Designing a minibinder against an allene oxide cyclase barrel-like protein

The surface this binder covers is made of an exposed strand edge and a neighboring, largely hydrophobic patch built from strands, loops and a stretch of helix. It belongs to an allene oxide cyclase barrel-like domain-containing protein from an unclassified Micromonospora. All structures and outcomes described here come from computation, and none from experiment.

Target sequence: MPETELTDIRAELAKEQEKESDANPISTRALATAAAVAAGRIEPHEVAGADVLAECIVLDGLTEVVEKMVIHAGPDGPGPGTIAEYTDALLDAEGQRVGTITGRAVVLDMLPHMWQLHRNVTEFPDGSLEAVGVVDATSIVQGLTATIPVTGLSGRYAGRTGFRTLVLTEGDDESPRYDVTIVLC

Starting binder, 65 residues: SSKLTVVVYLGDLEVVVEVDDSLPGGFEFIVEILEALSSDEDVTEEDIKEIVKEAYERAREELRR

Structure prediction before any mutation:
């Protein structure tokens, strides 16, 4: 099972790499670096091409919470093809809603990891963006970062591409939080 | 004061569960609900409500140390 799981992960990464390569292969590495810098995982002076970071929109310090979820489990129970539709809020550091995410997840596999294909739209007061990608939900709940490509749809974000990250962490009160960073270049 | 609303469709069942507070993220929630629904076959409406509420409580109370 470990080799099969690793092969599945490699296949999904290759598919996402191909999509990014078709659109802008150099931007993909720059966007991953921008996320790491924005998240404090890399210091800016460690990055070649720092001028790319200056051109990007970085939305950081966001928290994602679920407000509504509709699960279509099917007649035989959950499995590949199960759909979860969701409405989530994005909150700023003060807990104020700054955006709304509406989307769906399609379960691609359940075991040993639950793989999900996501498609969602985030609406901010100044524009909107779409995220489409595959995540390993089992790894996310274990604290690994989920990264999904994004495309700007309207307003401030129109014509830009990038990614969003989601990671489980602890807030100041030690309660679990899902931190979100969005980078568009 | 945000609410969380969960609707589960399973076969002919439609189950609505409301909880008085929102939930961080949702991935733990989805994983636990779907795993519980997969493990037993003769699931009633009351079973689904318990599954959703138990998944919510675990997602709220899980702390890593």
């Amino acid at each position: 099972m470990p080799e099969t799981e690793l092969t599945d992960i490699r296949a999904e990464l290759a598919k996402e790499q191909e999509k990014e390569s078709d659109a802008n292969p150099i931007s993909t590495r720059a966007l991953a670096t921008a996320a790491a810098v924005a998240a404090g995982r890399i210091e800016p002076h460690e990055v070649a091409g720092a001028d790319v970071l200056a051109e990007c929109i970085v939305l950081d310090g966001l928290t994602e919470v679920v407000e509504k979820m509709v699960i279509h489990a099917g007649p035989d129970g959950p499995g590949p093809g199960t759909i979860a539709e969701y409405t989530d809020a994005l909150l700023d550091a003060e807990g104020q809603r700054v955006g709304t995410i509406t989307g769906r997840a399609v379960v691609l596999d359940m075991l040993p990891h639950m793989w999900q294909l996501h498609r969602n739209v985030t609406e901010f007061p100044d524009g909107s963006l779409e995220a489409v990608g595959v995540v390993d939900a089992t790894s996310i709940v274990q604290g690994l970062t989920a990264t999904i490509p994004v495309t700007g749809l309207s307003g401030r974000y129109a014509g830009r591409t990038g990614f969003r990250t989601l990671v489980l962490t602890e807030g100041d009160d030690e309660s679990p939080r899902y931190d979100v960073t969005i980078v568009l270049c | 004061s945000s609410k969380l609303t969960v609707v589960v469709y399973l076969g002919d069942l439609e189950v609505v569960v409301e909880v008085d507070d929102s939930l961080p993220g949702g991935f733990e929630f989805i994983v636990e609900i779907l795993e519980a629904l997969s493990s037993d076959e003769d699931v009633t409406e009351e079973d689904i409500k318990e599954i959703v509420k138990e998944a919510y409580e675990r997602a709220r109370e899980e702390l890593r140390r």

The binder's first strand pairs with the target's edge, with backbone hydrogen bonds running from binder Thr5, Val7 and Tyr9 to target Glu67, Met69, Ile71 and Ala73. A binder loop adds backbone bonds to target Glu64 and Val66, and the first helix lies across the hydrophobic patch. Each trial makes one or more replacements in the working design, the best so far, and is compared with it.

Trial 1. Q: Binder Val6, in the first strand, only grazes target Met69. What does V6E do? A: The variant ranks far lower, and Val6 stays. No reliable bound arrangement emerges, so the glutamate's contacts cannot be read. A likely explanation is that a charged residue with less preference for strands disturbs the segment that pairs with the target. Slight contact does not make a position free to change.

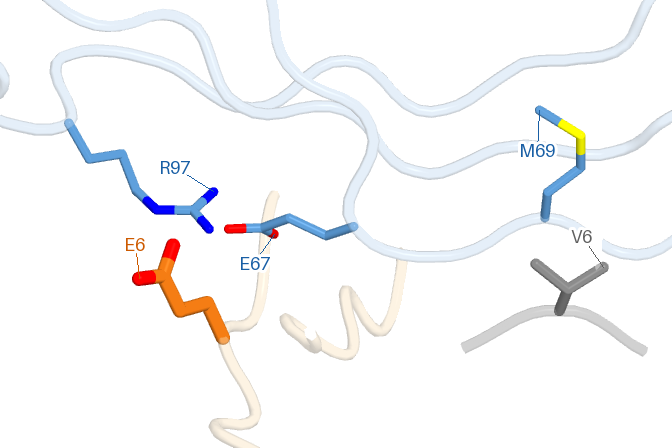
V6E laid onto the earlier design's pose, with the old side chain in gray, the new one in orange, and target Glu67, Met69 and Arg97 in blue. Dashes in these pictures mark polar contacts in a single prediction; the text counts only contacts that most of the models share.

Trial 2. Q: In the first helix, binder Ile30 rests against target Met69. How does I30F fare? A: It is predicted to strengthen binding and enters the working design. Phe30 keeps the Met69 contact and also reaches target Ile71, Ala84, Val107, Met114 and Gln116. The ring probably fills a mostly nonpolar hollow that the shorter isoleucine leaves partly empty.

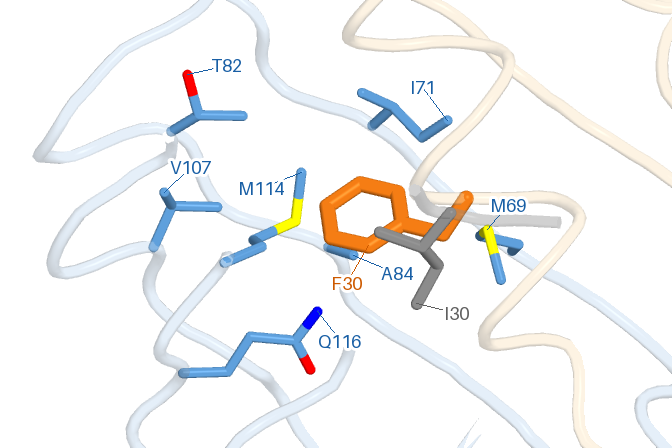
I30F with target Met69, Ile71, Thr82, Ala84, Val107, Met114 and Gln116.

Trial 3. Q: In the first strand, binder Val6 brushes target Met69 and Ile71, while binder Val8 sits against Ile71. What follows from V6L/V8M? A: The predicted effect is strongly negative, and both valines remain. The binder adopts a different pose, in which neither new side chain holds a consistent contact with the target. Valine's compact, branched shape favors strands, and longer side chains may fit poorly here even when hydrophobic. The pair does not reveal how much each replacement costs.

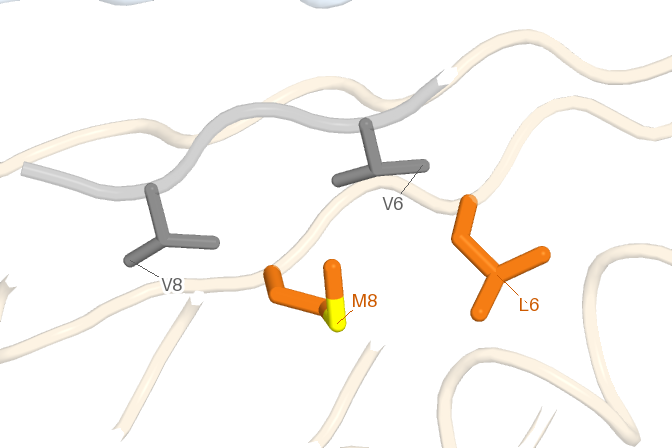
V6L/V8M, with the old binder laid onto the new pose and no target residue near enough to draw.

Trial 4. Q: Binder Ser22, in the loop before the first helix, touches target Val65, and binder Val31, within that helix, touches target Met114. Where does S22P/V31R rank? A: Higher, so both replacements are carried forward. Pro22 contacts target Glu67 as well as Val65, Arg31 still meets Met114, and binder Leu34 gains a contact with target Met110. Proline may stiffen the loop in a useful shape, while arginine's hydrocarbon stem can lie against methionine. This trial alone cannot credit either one.

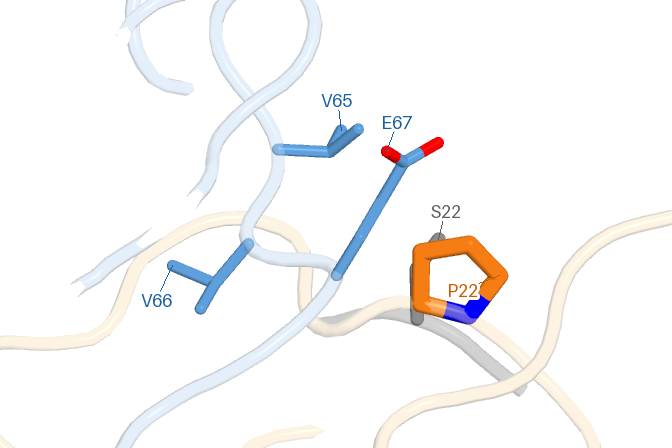
S22P beside target Val65, Val66 and Glu67.

Trial 5. Q: Binder Leu37, late in the first helix, leans on target Pro78. What happens with L37P? A: Binding is predicted to weaken greatly, and the working design keeps leucine. Pro37 has no lasting target contact, and binder Phe30 loses touch with target Met114. Proline lacks the backbone amide hydrogen used in helical hydrogen bonds, so it probably distorts the helix as well as removing a hydrophobic contact.

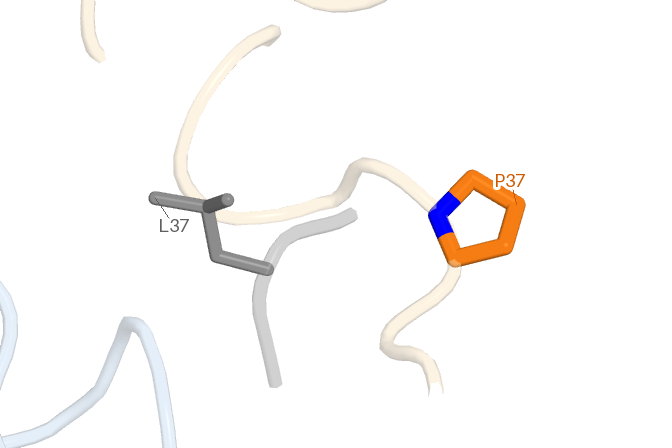
L37P, with the old binder laid onto the new pose and no target residue within drawing range.

Trial 6. Q: Binder Asp40 lies in the loop after the first helix, without a regular partner on the target. What is the effect of D40S? A: The ranking is essentially unchanged, and Asp40 is retained. Serine finds no partner either, which suggests that the negative charge here matters little to the interface.

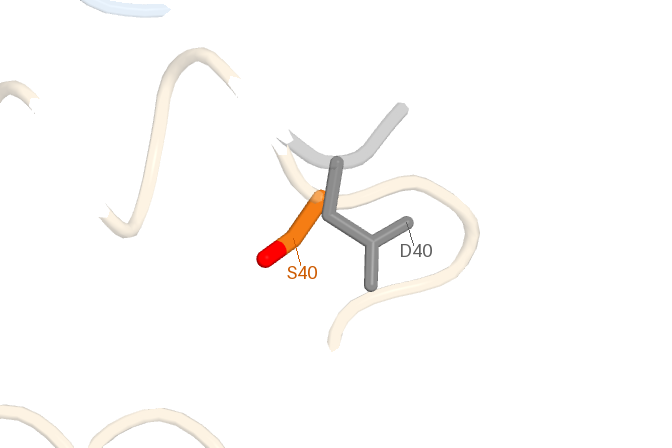
D40S, with no target residue close enough to show.

Trial 7. Q: Binder Lys49, in the second helix, makes no sustained contact with the target. How does K49E compare? A: It ranks about level with the working design and is not adopted. Glu49 likewise stays off the target. Both residues are comfortable in helices, which may be why reversing the charge away from the interface is tolerated.

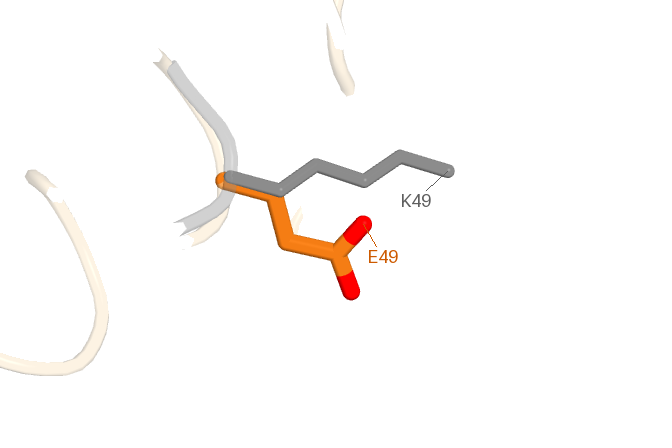
K49E, with no target residue near enough to appear.

Trial 8. Q: Binder Arg31, in the first helix, lies against target Met114. What comes of R31A? A: The predicted effect is neutral, so Arg31 stays. Ala31 only skims Met114, implying that neither arginine's charge nor its reach is essential. This hints that Pro22 contributes to the gain in trial 4, although removing valine from position 31 could also matter.

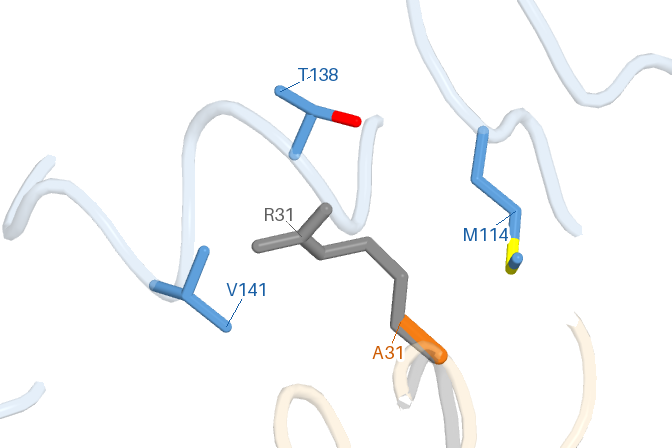
R31A with target Met114, Thr138 and Val141.

Trial 9. Q: Along the first helix, binder Glu28 contacts target Val141, and binder Leu34 contacts target Pro78, Thr82 and Met110. How does E28W/L34Y do? A: The pair ranks lower and is set aside. Trp28 still touches Val141. Tyr34 keeps leucine's partners, adds target Gly79, Val107 and Met114, and forms a hydrogen bond to the Gly79 backbone, while binder Pro24 loses target Pro176. The larger rings may shift how the binder sits, though neither can be blamed separately. Extra contacts do not guarantee a higher rank.

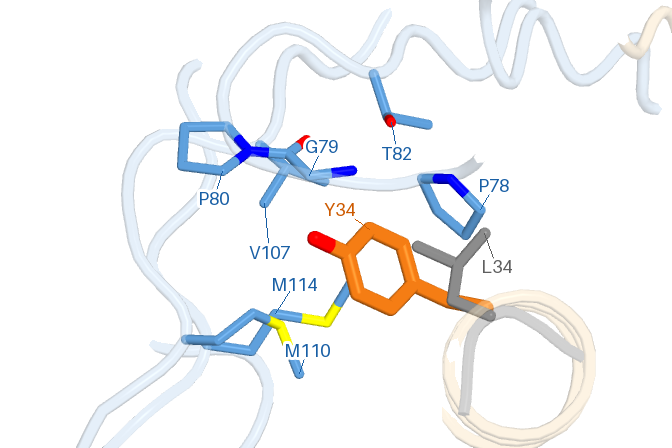
L34Y among target Pro78, Gly79, Pro80, Thr82, Val107, Met110 and Met114.

Trial 10. Q: Binder Phe30 now nestles among target Met69, Ile71, Thr82, Ala84, Val107, Met114 and Gln116. What does F30M bring? A: It is predicted to weaken binding, and phenylalanine is kept. Met30 reaches only target Met69, Ala84 and Ala105. Nearby, binder Phe27 gains target Val135 but loses Gln116, Ala137 and Tyr178. With both isoleucine and methionine ranking below phenylalanine, this hollow seems to favor a broad, rigid ring over hydrophobicity alone.

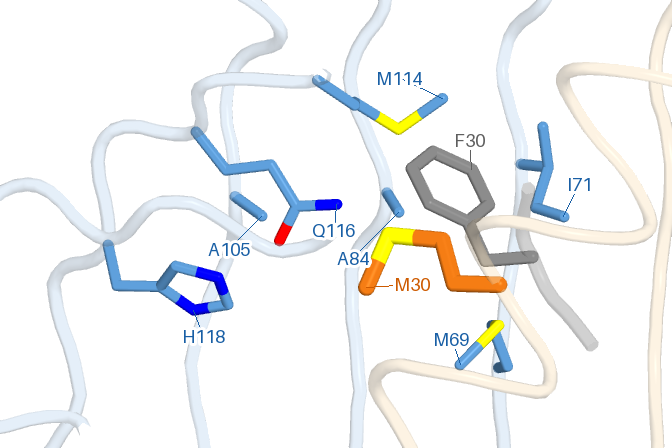
F30M with target Met69, Ile71, Ala84, Ala105, Met114, Gln116 and His118.

Trial 11. Q: Binder Leu23, in the loop before the first helix, shares a backbone hydrogen bond with target Val66, and binder Arg31 meets target Met114. What is the result of L23Y/R31K? A: The predicted effect is negative, and neither replacement is kept. Tyr23 lies against target Val65 and Leu91 without the backbone bond, and Lys31 touches target Met114 and Thr138. Binder Glu28 gains a hydrogen bond to target Tyr178, but binder Pro24 and Phe30 lose target Pro176 and Met114, respectively. A displaced loop could be responsible, though the two replacements are not separated here.

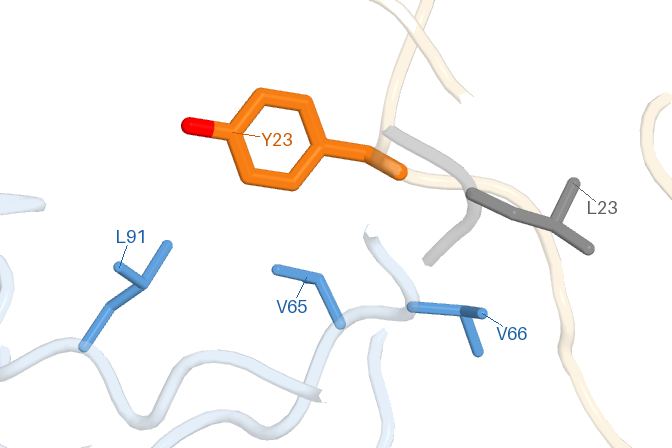
L23Y next to target Val65, Val66 and Leu91.

Trial 12. Q: Starting again from binder Leu23 and its backbone bond to target Val66, where does L23F land? A: It ranks lower, leaving leucine in place. Phe23 makes only glancing contact with target Val65, and the backbone bond is gone. Binder Val8 also loses target Ile71, and binder Phe29 loses target Met69. Since phenylalanine has no hydroxyl, the bulky ring is a plausible source of trouble in this loop.

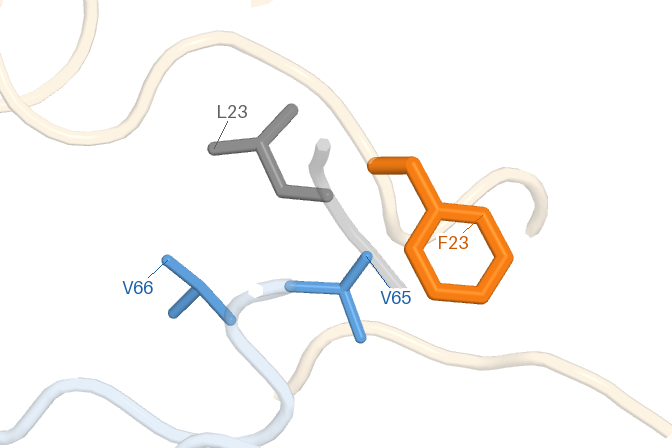
L23F near target Val65 and Val66.

Trial 13. Q: What does L23Y do on its own to the loop where binder Leu23 bonds with target Val66? A: Binding is predicted to weaken, and Leu23 remains. This time Tyr23 preserves the backbone bond, so the contacts do not explain the drop, and losing that bond cannot account for every result at this position. Taken together, the variants suggest that leucine suits the loop better than an aromatic ring does.

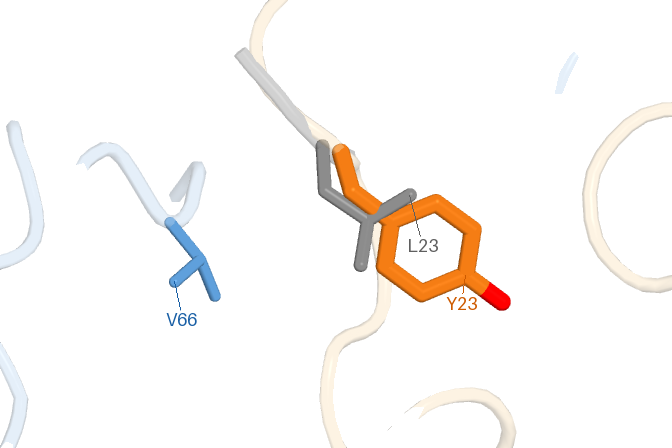
L23Y alongside target Val66.

Trial 14. Q: Binder Glu28, early in the first helix, rests on target Val141. How does E28I turn out? A: The variant ranks lower, and glutamate stays. Ile28 maintains the Val141 contact and binder Phe27 picks up target Val135, but binder Phe30 loses target Met114. Isoleucine branches close to the backbone and may nudge the helix, or this position may favor a polar residue, which would also fit trial 9. A hydrophobic neighbor does not always call for a hydrophobic partner.

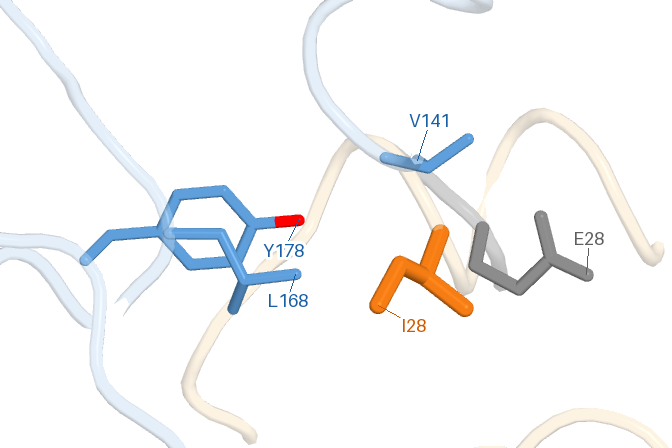
E28I with target Val141, Leu168 and Tyr178.

Trial 15. Q: Binder Val19, in the second strand, has no persistent contact with the target. What does V19L change? A: The predicted effect is positive, and the replacement joins the working design. Leu19 also stays clear of the target, so direct contacts offer no explanation. The larger side chain might improve packing within the binder itself.

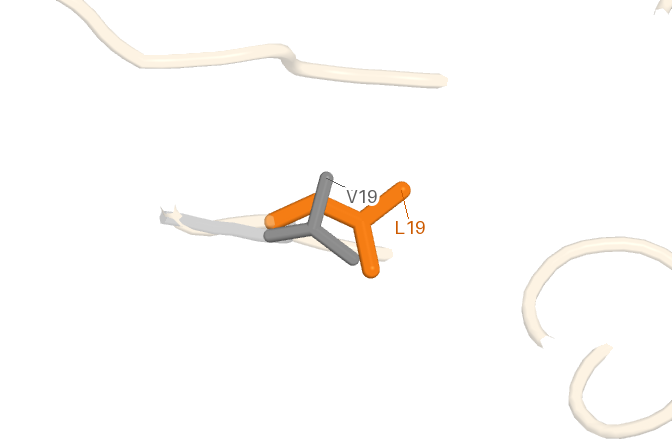
V19L, with no target residue close enough to draw.

The best design overall carries V19L/S22P/I30F/V31R. It ranks far higher than the starting binder, and its interface is predicted with confidence.

Final sequence: SSKLTVVVYLGDLEVVVELDDPLPGGFEFFREILEALSSDEDVTEEDIKEIVKEAYERAREELRR

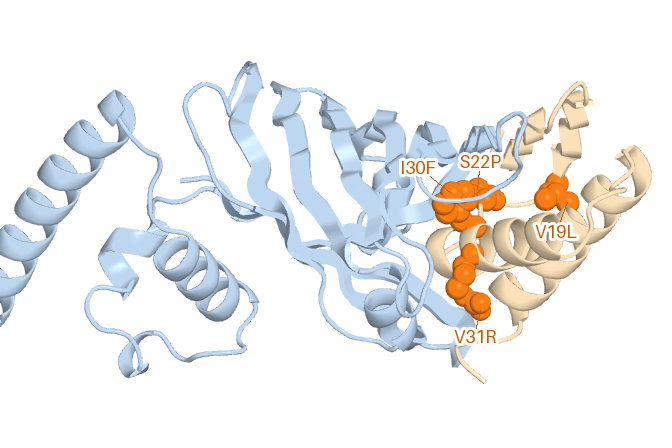
The whole final complex, with the target in pale blue, the binder in pale orange, and the side chains of V19L/S22P/I30F/V31R as orange spheres.

For this target, the predictions favor a binder that pairs a strand with the exposed edge and sets a hydrophobic helix face beside it. Binder Thr5, Val7 and Tyr9 supply the backbone pairing, with compact valines favored at positions 6 and 8. On the helix, the clearest preference is for phenylalanine at position 30, in the hollow around target Met69, Ala84 and Val107. Binder Phe27, never replaced here, covers the area around target His118, Ile140 and Leu166, while binder Leu34 and Leu37 meet target Pro78. The favored loop has proline at 22, tested only together with V31R, and leucine at 23, whose backbone bonds to target Val66. Away from the interface, leucine is preferred to valine at binder position 19.

Binder positions 31, 40 and 49 tolerate the single replacements tried. The predictions disfavor glutamate at 6, longer side chains at 6 and 8 together, aromatic rings at 23, isoleucine at 28, large rings at 28 and 34 together, methionine in place of the ring at 30, and proline within the helix at 37.